The target is a bacterial YlxR domain-containing protein.

Target sequence: MAKLDHAQTAKKRRPRTCVGCGEESPKRELLRVVRGTDGAVRYDSTGKANGRGAYVCARRQCVEAAKKKKSFSRALKAEVPDDLFDALLERCCEDG

Starting antibody Fv, with each chain numbered sequentially: VH: EVTLKESGPALVKPTQTLTLTCTFSGFPLTSETMAIGWIRQPPGKALEWLANIWADDTKFYNPSLKNRLTISKDTSKNQVVLTMTNMDPVDTATYYCARLLSFVFDVWGQGTMVTVSS VL: DIQMTQSPSSLSASVGDRVTITCLASEDISNYLAWYQQKPGKAPKLLIYAASNLQSGVPSRFSGSGSGTDYTLTISSLQPEDFATYYCQQTYNRYRTFGGGTKVEIK

All structures and outcomes described here come from computation, not from experiment.

## Candidate 1

Heavy L100→D/F103→K changes two CDR-H3 residues. L100 only grazes target E90, while F103 lies against target D86, L89 and E90. The pair is predicted to reduce binding, so the starting design remains the baseline. D100 makes no stable contact, and K103 forms a salt bridge with E90 but leaves L89. Lost nonpolar contact may outweigh the new charge pair, although neither change is tested alone.

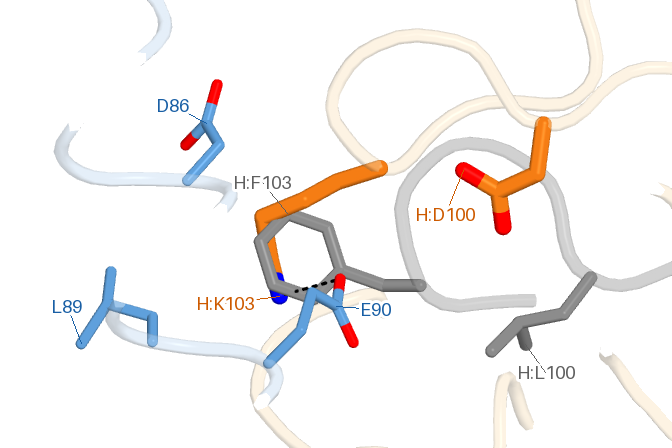
Heavy L100→D/F103→K, with old side chains in gray, new ones in orange, and target D86, L89 and E90 in blue. Dashes in these pictures mark polar contacts in a single prediction; the text counts only contacts that most of the models share.

## Candidate 2

Light R94→M replaces a CDR-L3 arginine that pairs with target E29, hydrogen-bonds to the target backbone at R91 and C92, and touches C92 and C93. With this change, predicted binding falls far below the baseline, and R94 stays. No reliable bound structure emerges. Uncharged methionine cannot form the salt bridge, which probably helps anchor the loop.

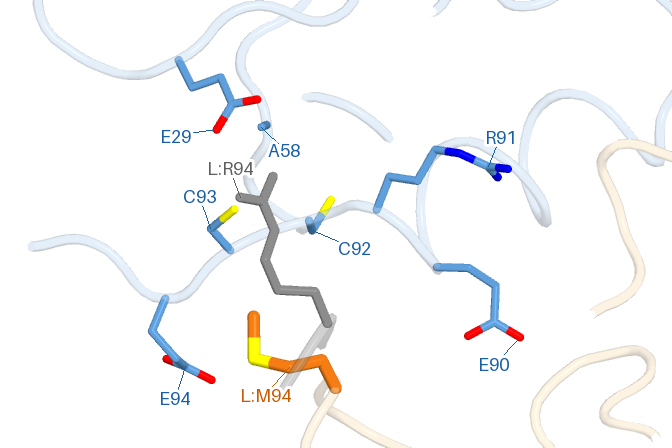
Light R94→M, shown with target E29, R91, C92 and C93.

## Candidate 3

Heavy E32→W/W54→F alters E32 in CDR-H1, which has only a backbone hydrogen bond to target R91, and W54 in CDR-H2, which rests on target E90 and R91. Modelled binding comes out better, and both changes enter the baseline. W32 keeps the backbone bond, hydrogen-bonds to target D83 and covers R42, Y43, P81, L84 and A87. F54 retains its predecessor's partners. Burying this partly nonpolar patch plausibly helps, though the two changes are not separated.

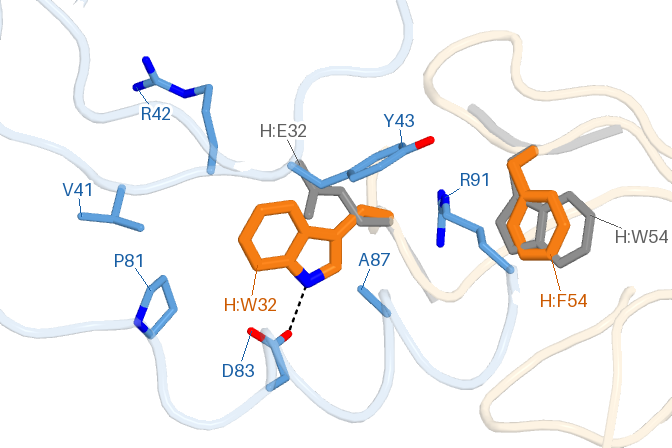
Heavy E32→W/W54→F, shown with target R42, Y43, P81, D83, A87 and R91.

## Candidate 4

Heavy D56→G/F103→Y removes a CDR-H2 aspartate that pairs with target R91 and has a backbone bond to S45, and adds a hydroxyl to the ring against target D86, L89 and E90. The predicted binding outlook is strongly negative, and neither change is kept. The complex cannot be modelled with confidence. The lost charge, a looser loop or a crowded hydroxyl could each contribute.

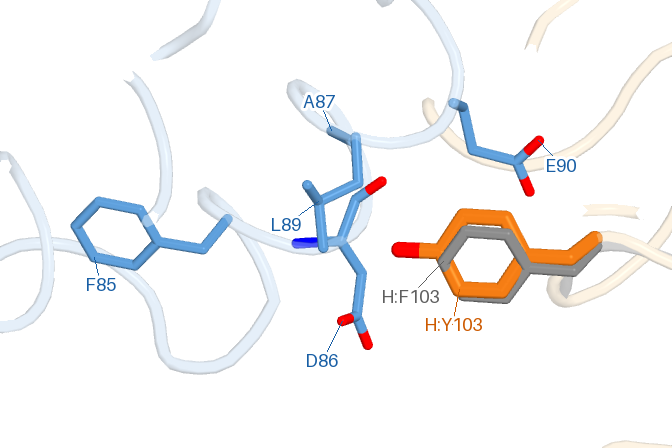
Heavy F103→Y laid onto the earlier design's pose, beside target D86, L89 and E90.

## Candidate 5

Light N93→S shortens a CDR-L3 residue that, in the current baseline, only brushes target E90, C92 and C93. Predicted affinity increases, and the change is carried forward. S93 touches and hydrogen-bonds to target E94, while light T91 gains a backbone bond to target R60. A small hydroxyl side chain appears to let the loop settle more closely.

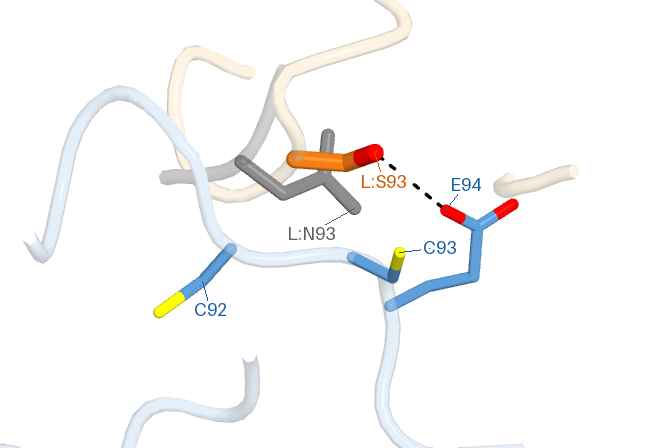
Light N93→S, shown with target C92, C93 and E94.

## Candidate 6

Light Y92→E replaces a CDR-L3 tyrosine that leans on target R60 and makes a backbone hydrogen bond to it. The change does essentially nothing to predicted binding, so Y92 stays. E92 forms a salt bridge with R60, but light Y32 loses its hydrogen bond to that arginine, possibly cancelling the gain.

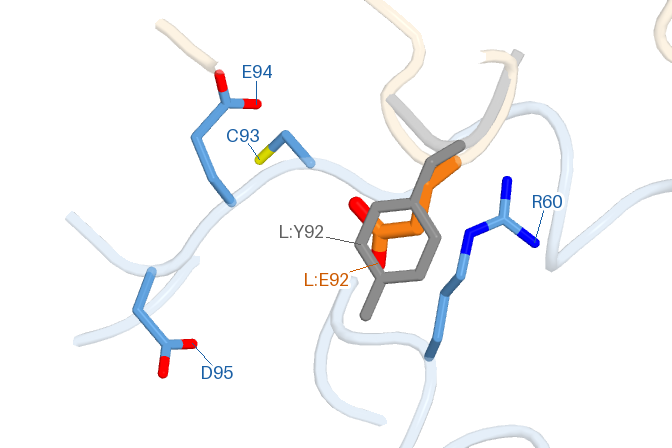
Light Y92→E, shown with target R60, C93, E94 and D95.

## Candidate 7

Light T91→R/S93→G changes the threonine with a backbone bond to target R60 and the serine bonded to target E94. With both changes, the design is expected to bind far more weakly than the baseline and is dropped. Light R91 finds no steady partner, G93 only skims the target, and light Y92 loses its backbone bond to R60. Added bulk, added flexibility or both may unsettle CDR-L3.

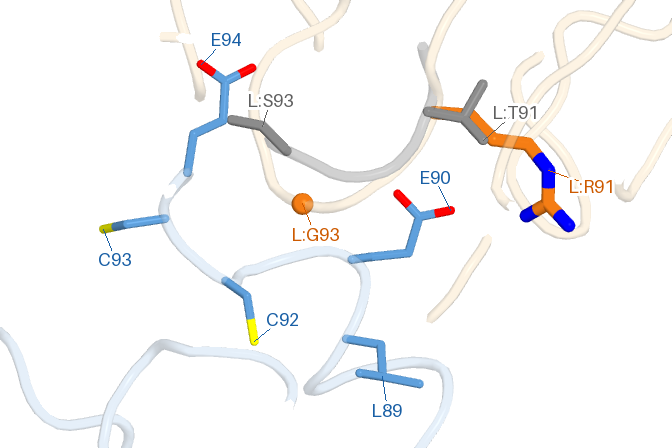
Light T91→R/S93→G, shown with target L89, E90, C92, C93 and E94.

## Candidate 8

Light Y92→W enlarges the aromatic residue lying against target R60. Computed binding is equivalent to the baseline, which stands. W92 keeps the same contact and backbone bond, suggesting that the larger ring finds nothing more to engage.

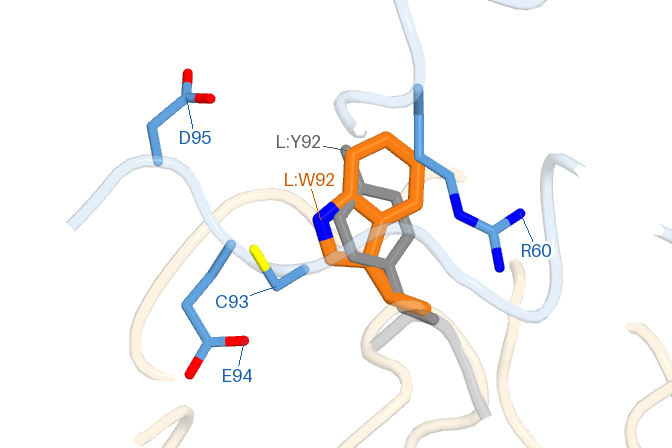
Light Y92→W, shown with target R60, C93, E94 and D95.

## Candidate 9

Light E27→D shortens a CDR-L1 side chain that hydrogen-bonds to the backbone of target D95. The predicted effect on binding is neutral, and E27 is retained. D27 loses the bond and only grazes target E94, so that bond probably contributes little.

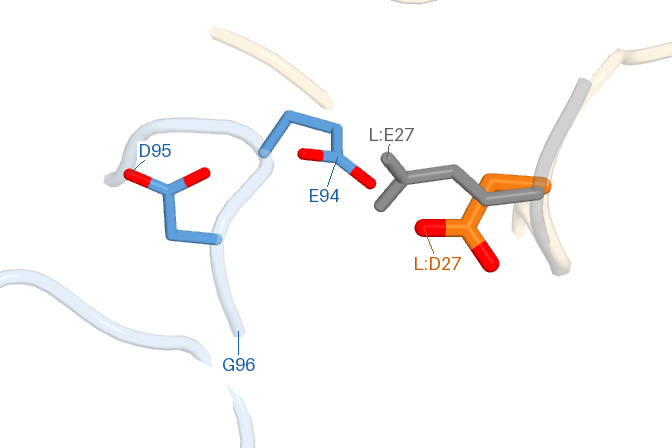
Light E27→D, shown with target E94, D95 and G96.

## Candidate 10

Light Y92→Q exchanges the ring against target R60 for a neutral amide. Predicted affinity is maintained, and the baseline is unchanged. Q92 preserves both the contact and the backbone bond. Tyrosine, glutamate, tryptophan and glutamine all reach R60, so side-chain identity seems to matter little here.

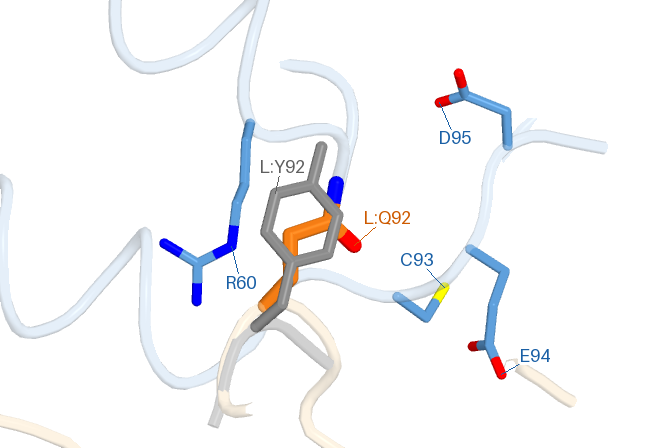
Light Y92→Q, shown with target R60, C93, E94 and D95.

## Candidate 11

Heavy W32→S/light Y95→K replaces the tryptophan covering target R42, P81, D83, L84 and A87, along with a CDR-L3 tyrosine touching target C93. Together they reduce predicted binding and are discarded. S32 retains only the backbone bond to target R91, and K95 scarcely reaches target E94. Uncovering the patch is a plausible cause, consistent with candidate 3, but the light-chain change may share responsibility.

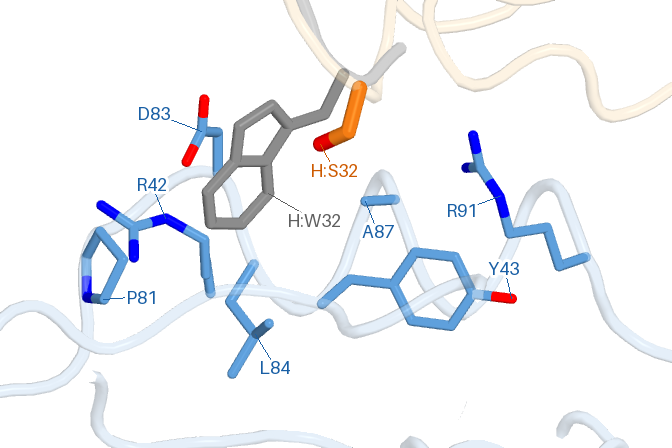
Heavy W32→S, shown with target R42, Y43, P81, D83, L84, A87 and R91.

## Candidate 12

Light S93→K puts a long, positive side chain where serine hydrogen-bonds to target E94. With lysine, the design ranks below the baseline in predicted binding, so S93 stays. K93 still touches E94 but forms neither a hydrogen bond nor a salt bridge. Fit seems to count for more than opposite charge here.

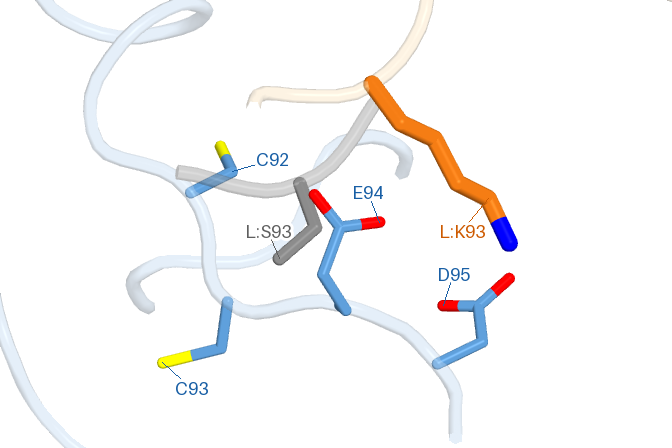
Light S93→K, shown with target C92, C93, E94 and D95.

## Candidate 13

Heavy T58→E changes a CDR-H2 threonine that touches and hydrogen-bonds to target R91. Modelled binding is better, and E58 joins the baseline. The glutamate forms a salt bridge with R91, hydrogen-bonds to target Y43 and lies against Y43 and S45. Its length and charge probably let it share the arginine with heavy D56 while reaching the target's strand.

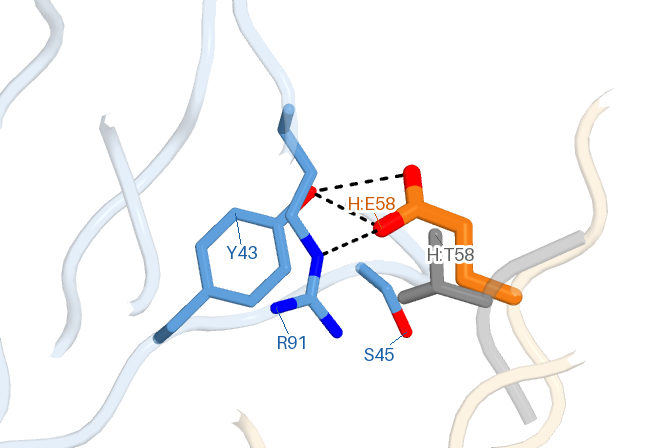
Heavy T58→E, shown with target Y43, S45 and R91.

## Candidate 14

Heavy F60→E substitutes an acid for the CDR-H2 ring resting on target R91. The computed outlook for binding is sharply negative, and F60 is kept. No dependable bound arrangement is found. The arginine may need the flat ring beside it, and another acid near heavy D56, heavy E58 and target E90 could be repelled.

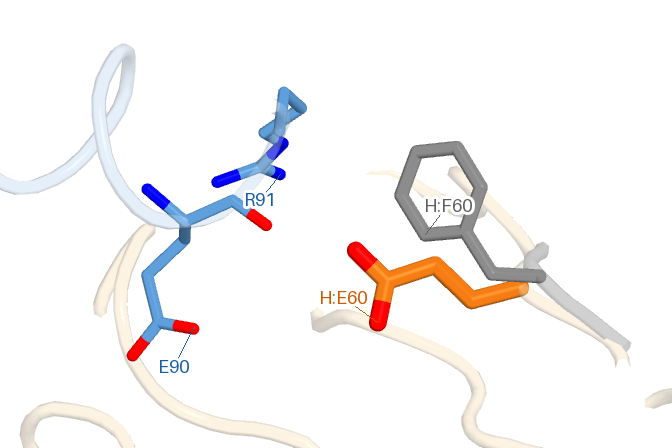
Heavy F60→E laid onto the earlier design's pose, beside target E90 and R91.

## Candidate 15

Light S93→N restores the starting residue in place of the serine bonded to target E94. Predicted affinity decreases relative to the baseline, so S93 remains. N93 makes only glancing contacts, and light T91 loses its backbone bond to target R60. This mirrors candidate 5 and supports the inference that serine seats the loop better.

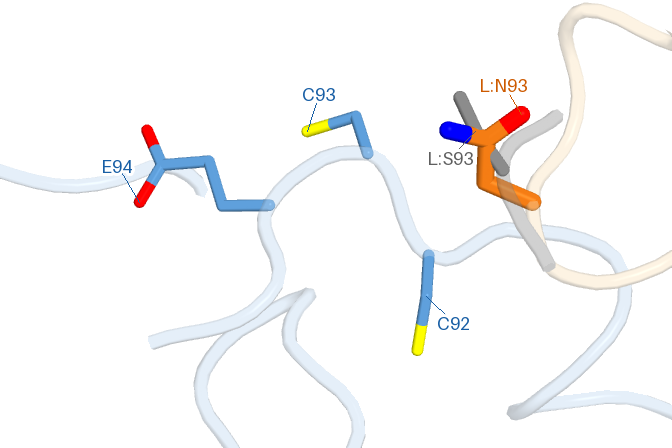
Light S93→N, shown with target C92, C93 and E94.

## Final design and target preferences

The best design is candidate 13, which carries heavy E32→W/W54→F/T58→E and light N93→S. It is predicted to bind far better than the starting design, and its interface is modelled with confidence.

Final sequence: VH: EVTLKESGPALVKPTQTLTLTCTFSGFPLTSWTMAIGWIRQPPGKALEWLANIFADDEKFYNPSLKNRLTISKDTSKNQVVLTMTNMDPVDTATYYCARLLSFVFDVWGQGTMVTVSS VL: DIQMTQSPSSLSASVGDRVTITCLASEDISNYLAWYQQKPGKAPKLLIYAASNLQSGVPSRFSGSGSGTDYTLTISSLQPEDFATYYCQQTYSRYRTFGGGTKVEIK

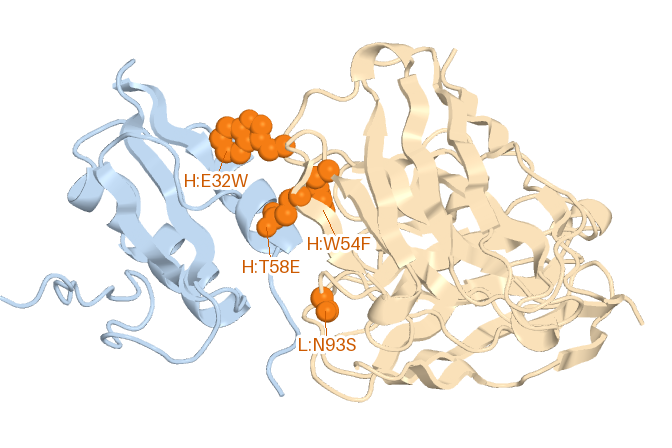
The final complex, with the target in pale blue, the binder in pale orange and side chains that differ from the start as orange spheres.

On the heavy chain, the predictions favor surrounding target R91 with acids at positions 56 and 58 and aromatic rings at 54 and 60. They also favor tryptophan at 32, over the target patch around P81, L84 and A87, and phenylalanine at 103, against the helix bearing D86, L89 and E90. The evidence for 32, 54, 56 and 103 comes only from paired changes.

On the light chain, they favor arginine at 94, linking target E29 to the backbone at R91 and C92, and a small hydrogen-bonding serine at 93, facing target E94. Light 92 accepts varied side chains, and light 27 accepts either acid.

The predictions argue against methionine at light 94, an acid at heavy 60, longer residues at light 93, and arginine at light 91 combined with glycine at 93. An opposite charge nearby is not enough to justify a change: added charge is favored where it builds on existing contacts, as at heavy 58, and disfavored where it displaces a well-placed ring or hydroxyl.